The target is a bacterial DUF4259 domain-containing protein, or possibly one domain of it. Its binding site combines helices rich in aspartate and glutamate with a more hydrophobic patch beside the N-terminal loop.

Target sequence: MGAWDYGIFDDDTAYDFTDEIKTDAKTFFKSSFESAINSDYLEYDECHMVTVSAAYLDNYLNGTKYRTDSEEEKDESNVNMFSKLNLDLKLDDLKEPAIKALDIVISEKSELNELWSDNEELYPKWKRNLEELISRLK

The binder is an 89-residue minibinder that meets this site with helices 1 and 3.

Starting sequence: SVPLAKVRRFIRFIERFMRDAREAVESGRLEVSEEDREFLEEMEEFLEELKEAERREEVSEEVDRKYRELRPRFHKVWKPYSLEMAKNQ

Folding the sequences together gives this model.
Amino acid sequence: MGAWDYGIFDDDTAYDFTDEIKTDAKTFFKSSFESAINSDYLEYDECHMVTVSAAYLDNYLNGTKYRTDSEEEKDESNVNMFSKLNLDLKLDDLKEPAIKALDIVISEKSELNELWSDNEELYPKWKRNLEELISRLK
Amino acid sequence: SVPLAKVRRFIRFIERFMRDAREAVESGRLEVSEEDREFLEEMEEFLEELKEAERREEVSEEVDRKYRELRPRFHKVWKPYSLEMAKNQ
């Protein structure tokens, strides 16, 4: 686990998907959520595919800003610029699959949940952050 | 068997970690226990096997078995070190 804090982009793995999102964001988000819904167990990298995709969706639909290492406004790896750089996407149909996939990430089927669950200080913050994201996507 | 895409992501993860850990140890920001150093040596050997699988675009039964055993152990072993390194930056 390469995390330094509880936020979605406080983990090195959260930045591994920039090229896939740039190439075809909707396809990447949809496949990330569907893979989680259809899997018996969600591995570390797959969990980040879900949380990252959901964060990009939340930025697009709701304008939500995320703490990231990429502070440059023109940086394509910066989730906070996604809605400004992608004006004509139709992503509303991804809300329901995103919520289902996020519920899995905070469940016992998730390696990310397992890795956080023994951290008494940060686990409640990590889980609440994702529950609030679920709430915003409803 | 484990998809090549997951092998490539795990290679990237191990390489970033080994680089950052080496820098932190050399600067005195991190101490790694003897037991964990022995495990990291095992992971260095496995990293070369993963890179060979990537070059061949083929994941053998042996590499698949080791991936399924060592990958989750690596994340658990490394979690406290990753958080510690961030505090000292």

All structures and binding outcomes here are computed, not measured. Each candidate is made from, and compared with, the best design so far, called the reference. Edits always refer to binder residues.

## Candidate 1

Q: Suppose we introduce Arg71Ala. What happens to binding?

A: It is predicted to weaken sharply. On helix 3, Arg71 forms salt bridges with target Glu43 and Glu111, which alanine cannot make. The variant has no reliable bound pose.

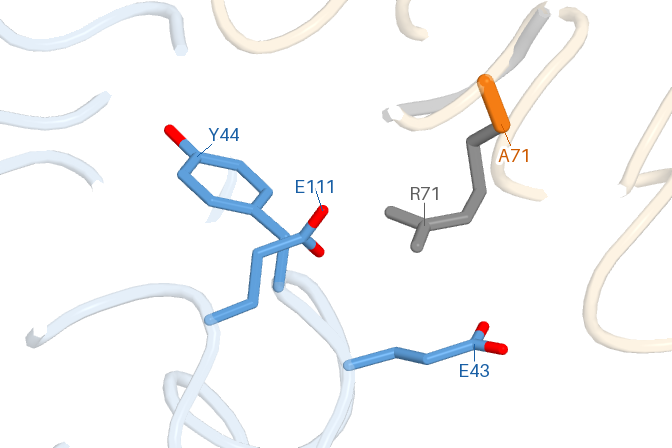
Arg71Ala overlaid on the reference pose, with the old side chain gray, the new one orange, and target Glu43, Tyr44 and Glu111 blue. Here and below, any dashes link polar atoms that lie close in one sampled model; only those that persist from model to model count as bonds in the text.

## Candidate 2

Q: Is Arg16Asn + His75Ser predicted to improve on the reference?

A: No, it is a large step backward, with no dependable pose. Arg16 pairs with target Asp16, while His75 rests against target Tyr44 and Leu115. The shorter replacements may reach neither patch, but their effects cannot be separated.

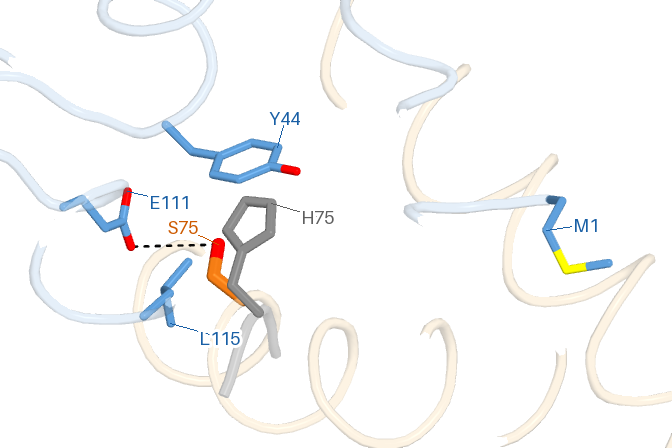
His75Ser beside target Met1, Tyr44, Glu111 and Leu115.

## Candidate 3

Q: Is Trp78Met expected to enhance or reduce affinity?

A: It is expected to reduce it greatly, leaving the pose uncertain. Trp78, on helix 3, only grazes target Met1, so its contacts do not explain the loss.

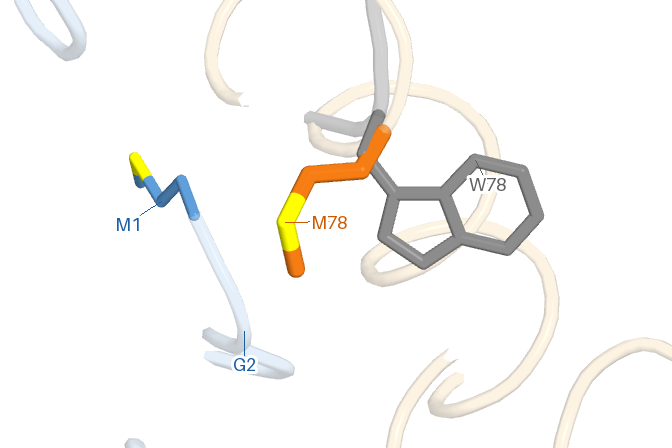
Trp78Met overlaid on the reference pose, near target Met1 and Gly2.

## Candidate 4

Q: What would Lys79Arg do to binding?

A: The prediction is a large improvement, and this becomes the reference. Lys79, on helix 3, touches target Met1 and Leu115 and pairs with Asp118. Arginine keeps only Leu115 of these but adds target Trp116, whose ring may suit its broad, flat tip. Binder Asp20 also gains a hydrogen bond to the target's Met1 backbone.

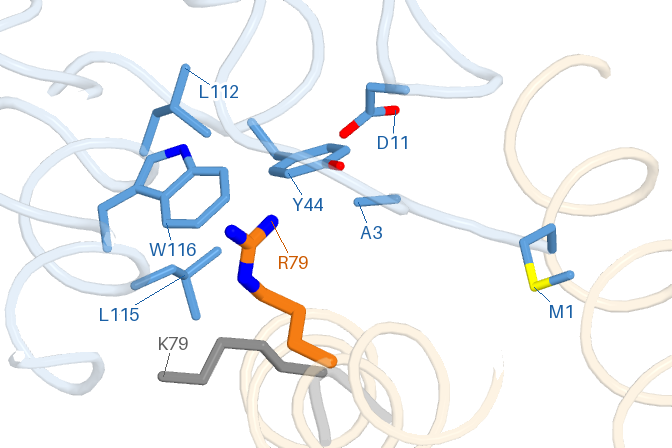
Lys79Arg among target Met1, Leu115 and Trp116.

## Candidate 5

Q: Is Arg9His predicted to beat the reference?

A: No, it fares far worse and finds no convincing pose. From helix 1, Arg9 lies against target Asp16 and Phe17 and forms a salt bridge with Asp45. Histidine, shorter and mostly neutral, probably cannot do both jobs.

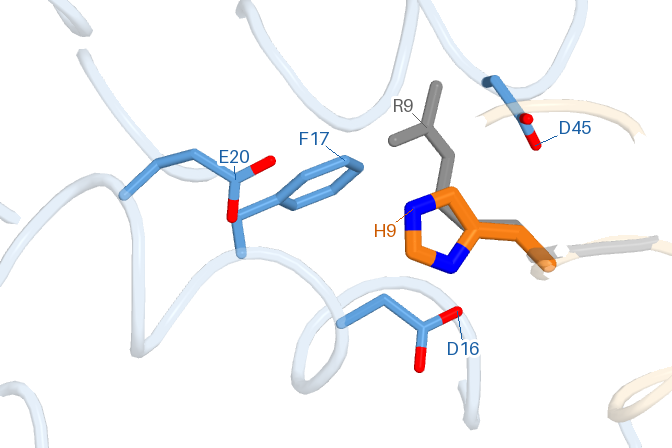
Arg9His overlaid on the reference pose, near target Asp16, Phe17 and Asp45.

## Candidate 6

Q: Should we expect Phe13Arg + Trp78Met to raise or lower affinity?

A: It is expected to raise it, and both edits are carried forward. Phe13 sits against target Gly2 and Asp12, whereas arginine hydrogen-bonds to Thr13, touches Tyr44 and pairs with Asp45. A positive charge plausibly suits this acidic surface. Met78 keeps tryptophan's contact with target Gly2 but loses Ala3 and Tyr44.

Neither edit can take sole credit. Still, Trp78Met, so damaging in the starting design, is accommodated here.

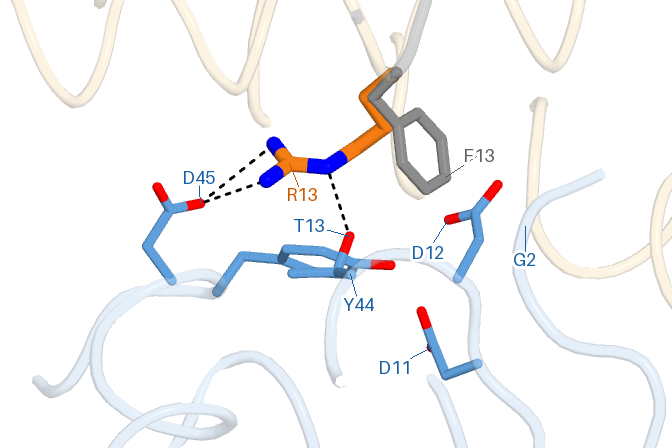
Phe13Arg with target Asp12, Thr13, Tyr44 and Asp45.

## Candidate 7

Q: Suppose we make Lys6His. How does binding respond?

A: Little change is predicted, so the reference stays. This helix 1 position loses salt bridges to target Glu43 and Glu46. Histidine still touches Asp45 and hydrogen-bonds to Glu46, which may compensate.

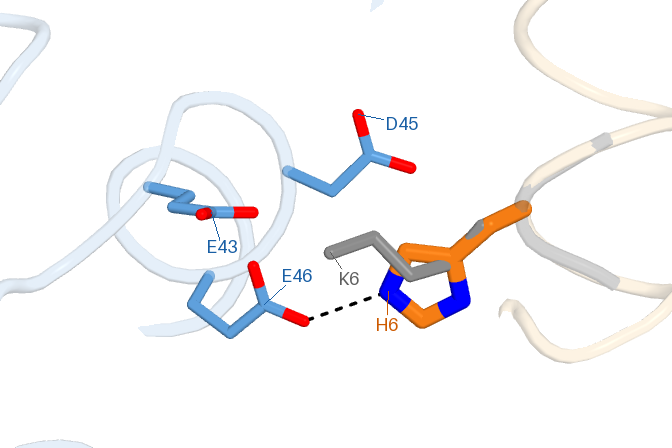
Lys6His facing target Glu43, Asp45 and Glu46.

## Candidate 8

Q: Is Met78Gln a predicted improvement?

A: No, it is roughly equal. Methionine rests on target Gly2, while glutamine merely brushes Met1, Gly2 and Tyr44. Close packing here seems to matter little in this reference.

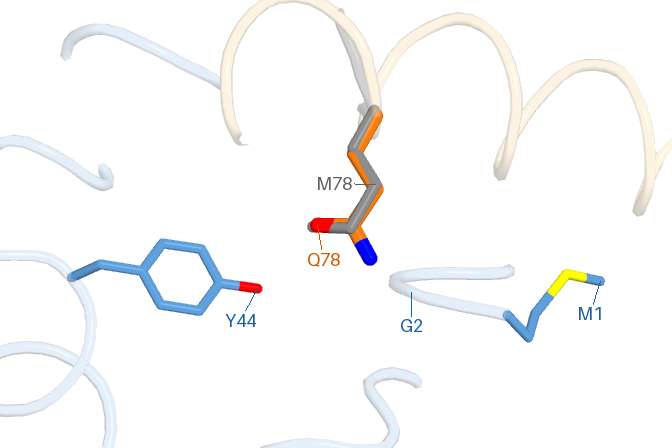
Met78Gln near target Met1, Gly2 and Tyr44.

## Candidate 9

Q: Is Arg79Leu + Leu83Val expected to strengthen or weaken binding?

A: Neither is expected. Leu79 gives up the reference's salt bridge to target Asp11, keeps Ala3 and Trp116, and adds Leu115. A helical turn away, the smaller Val83 retains target Trp116 but loses Trp4 and Leu122. Gains and losses may cancel.

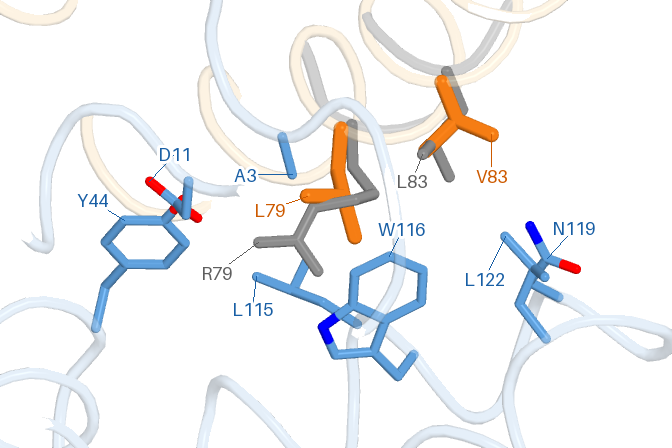
Arg79Leu + Leu83Val with target Ala3, Asp11, Leu115, Trp116 and Leu122.

## Candidate 10

Q: What happens if we introduce His75Arg?

A: Predicted binding falls steeply, with no trustworthy pose. His75 fits against target Tyr44 and Leu115 and hydrogen-bonds to Glu111. Arginine's charge should suit that glutamate, so its length or shape may be the problem.

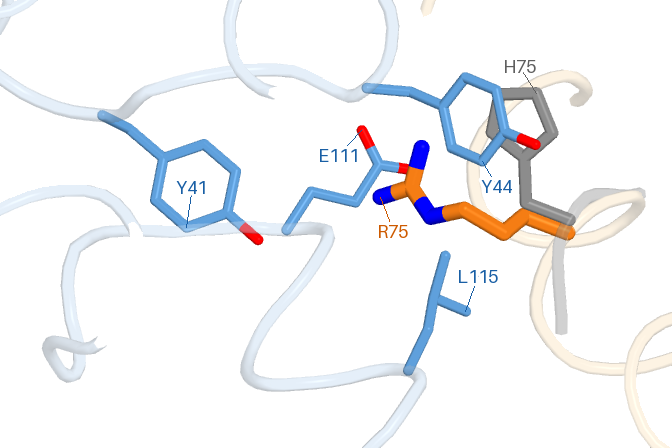
His75Arg overlaid on the reference pose, near target Tyr44, Glu111 and Leu115.

## Candidate 11

Q: Is Phe17Leu + Leu83Val predicted to outperform the reference?

A: No, it is a step backward. Leu17 settles against target Met1 and Gly2, where phenylalanine only skims Met1. Val83, however, keeps Trp116 while losing packing against target Ala3, Trp4 and Leu122. That loss may matter, though either edit could be responsible.

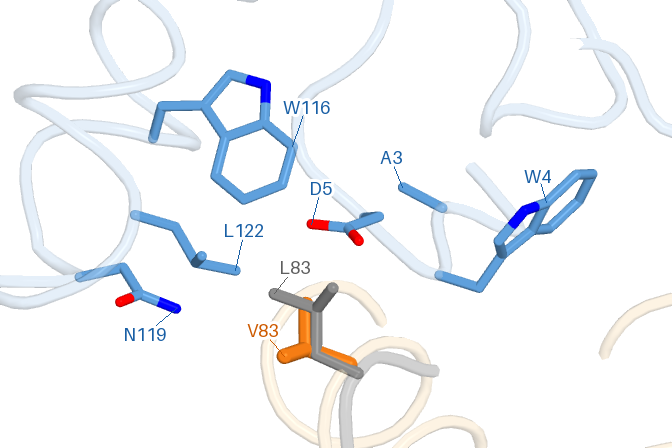
Leu83Val beside target Ala3, Trp4, Trp116 and Leu122.

## Candidate 12

Q: Would Lys6Arg enhance or reduce affinity?

A: It is expected to do neither. Arginine loses the packing against target Asp45 but preserves the salt bridges to Glu43 and Glu46, as fits an edit that keeps the charge.

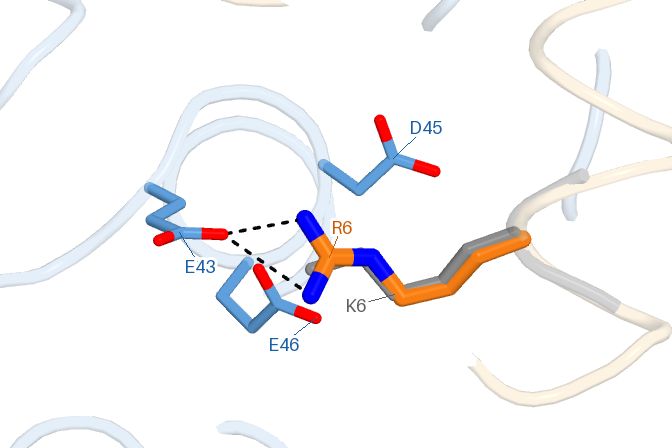
Lys6Arg facing target Glu43, Asp45 and Glu46.

## Candidate 13

Q: Suppose the binder carries Arg12Tyr + Arg16Leu. What happens to binding?

A: It is predicted to weaken. Both helix 1 arginines pair with target Asp16, and Arg16 also with Asp12. Tyr12 hardly reaches Asp16, and Leu16 lies against target Met1 and Asp12 without offering a charge. The lost salt bridges are the likely cost.

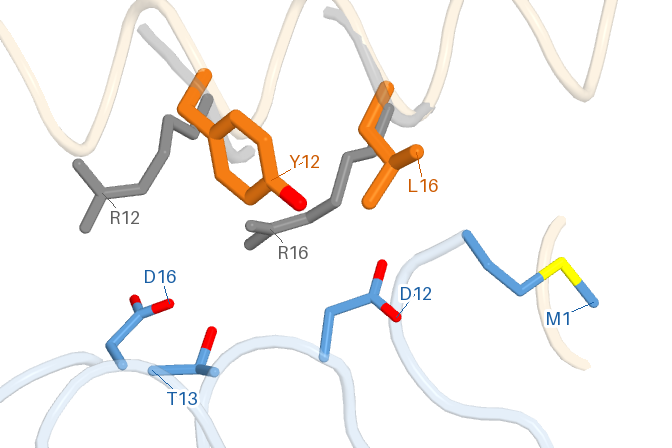
Arg12Tyr + Arg16Leu with target Met1, Asp12 and Asp16.

## Candidate 14

Q: Is Arg71Ala predicted to improve on the current reference?

A: No, the two are about level. Alanine loses the salt bridges to target Glu43 and Glu111, yet the heavy penalty seen in the starting design is absent. Perhaps the edits adopted since then hold the binder in place without them.

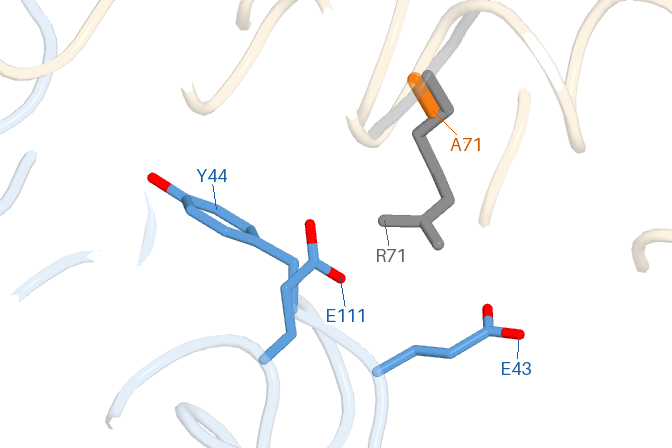
Arg71Ala near target Glu43, Tyr44 and Glu111.

## Candidate 15

Q: Is Arg12Lys expected to raise or lower affinity?

A: Neither, by the prediction. Lysine keeps the charge but makes only a glancing contact with target Asp16, suggesting that Arg12's salt bridge there is dispensable.

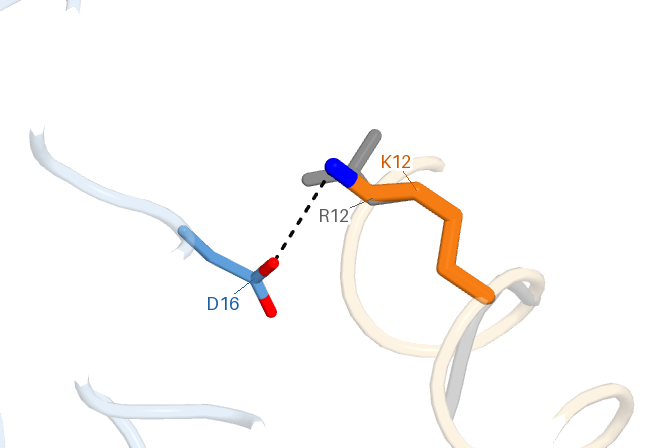
Arg12Lys beside target Asp16.

## Candidate 16

Q: What would Ser1His + Arg79Phe do to binding?

A: Little change is predicted. Binder position 1, in a loop, has no lasting target contact either way. Phe79 loses the salt bridge to target Asp11 but adds Tyr44, Leu112 and Leu115 alongside Ala3 and Trp116. Hydrophobic packing may stand in for charge.

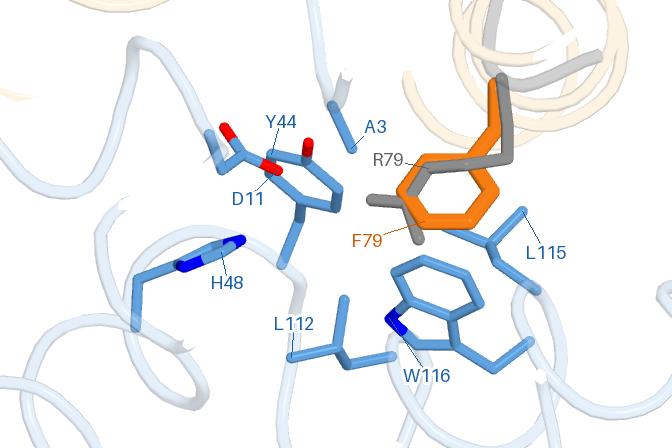
Arg79Phe among target Ala3, Asp11, Tyr44, Leu112, Leu115 and Trp116.

## What this target wants

The best design is candidate 6, which carries Phe13Arg + Trp78Met + Lys79Arg and is predicted to bind far better than the start.

Final sequence: SVPLAKVRRFIRRIERFMRDAREAVESGRLEVSEEDREFLEEMEEFLEELKEAERREEVSEEVDRKYRELRPRFHKVMRPYSLEMAKNQ

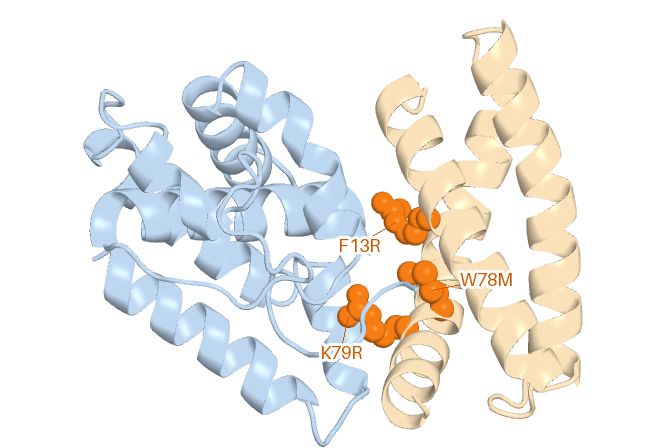
The final complex, with the target pale blue, the binder pale orange, and side chains that differ from the start as orange spheres.

On helix 1, the predictions favor arginines at positions 9, 13 and 16, facing target Asp12, Asp16 and Asp45. The evidence is clearest for Arg9, since the others change only in paired edits. Position 6 accepts lysine, arginine or histidine, and position 12 arginine or lysine.

On helix 3, they favor histidine at 75, against target Tyr44 and Leu115, and a side chain at 79 that reaches target Trp116. Arginine does this, as do leucine and phenylalanine in paired edits. Leucine looks the safer choice at 83, where it also reaches target Trp4 and Leu122.

The predictions argue against histidine at 9, arginine at 75, and removing the charges at 12 and 16 together. Positions 71 and 78 depend on context: edits that badly hurt the starting design are tolerated once the surrounding interface has changed.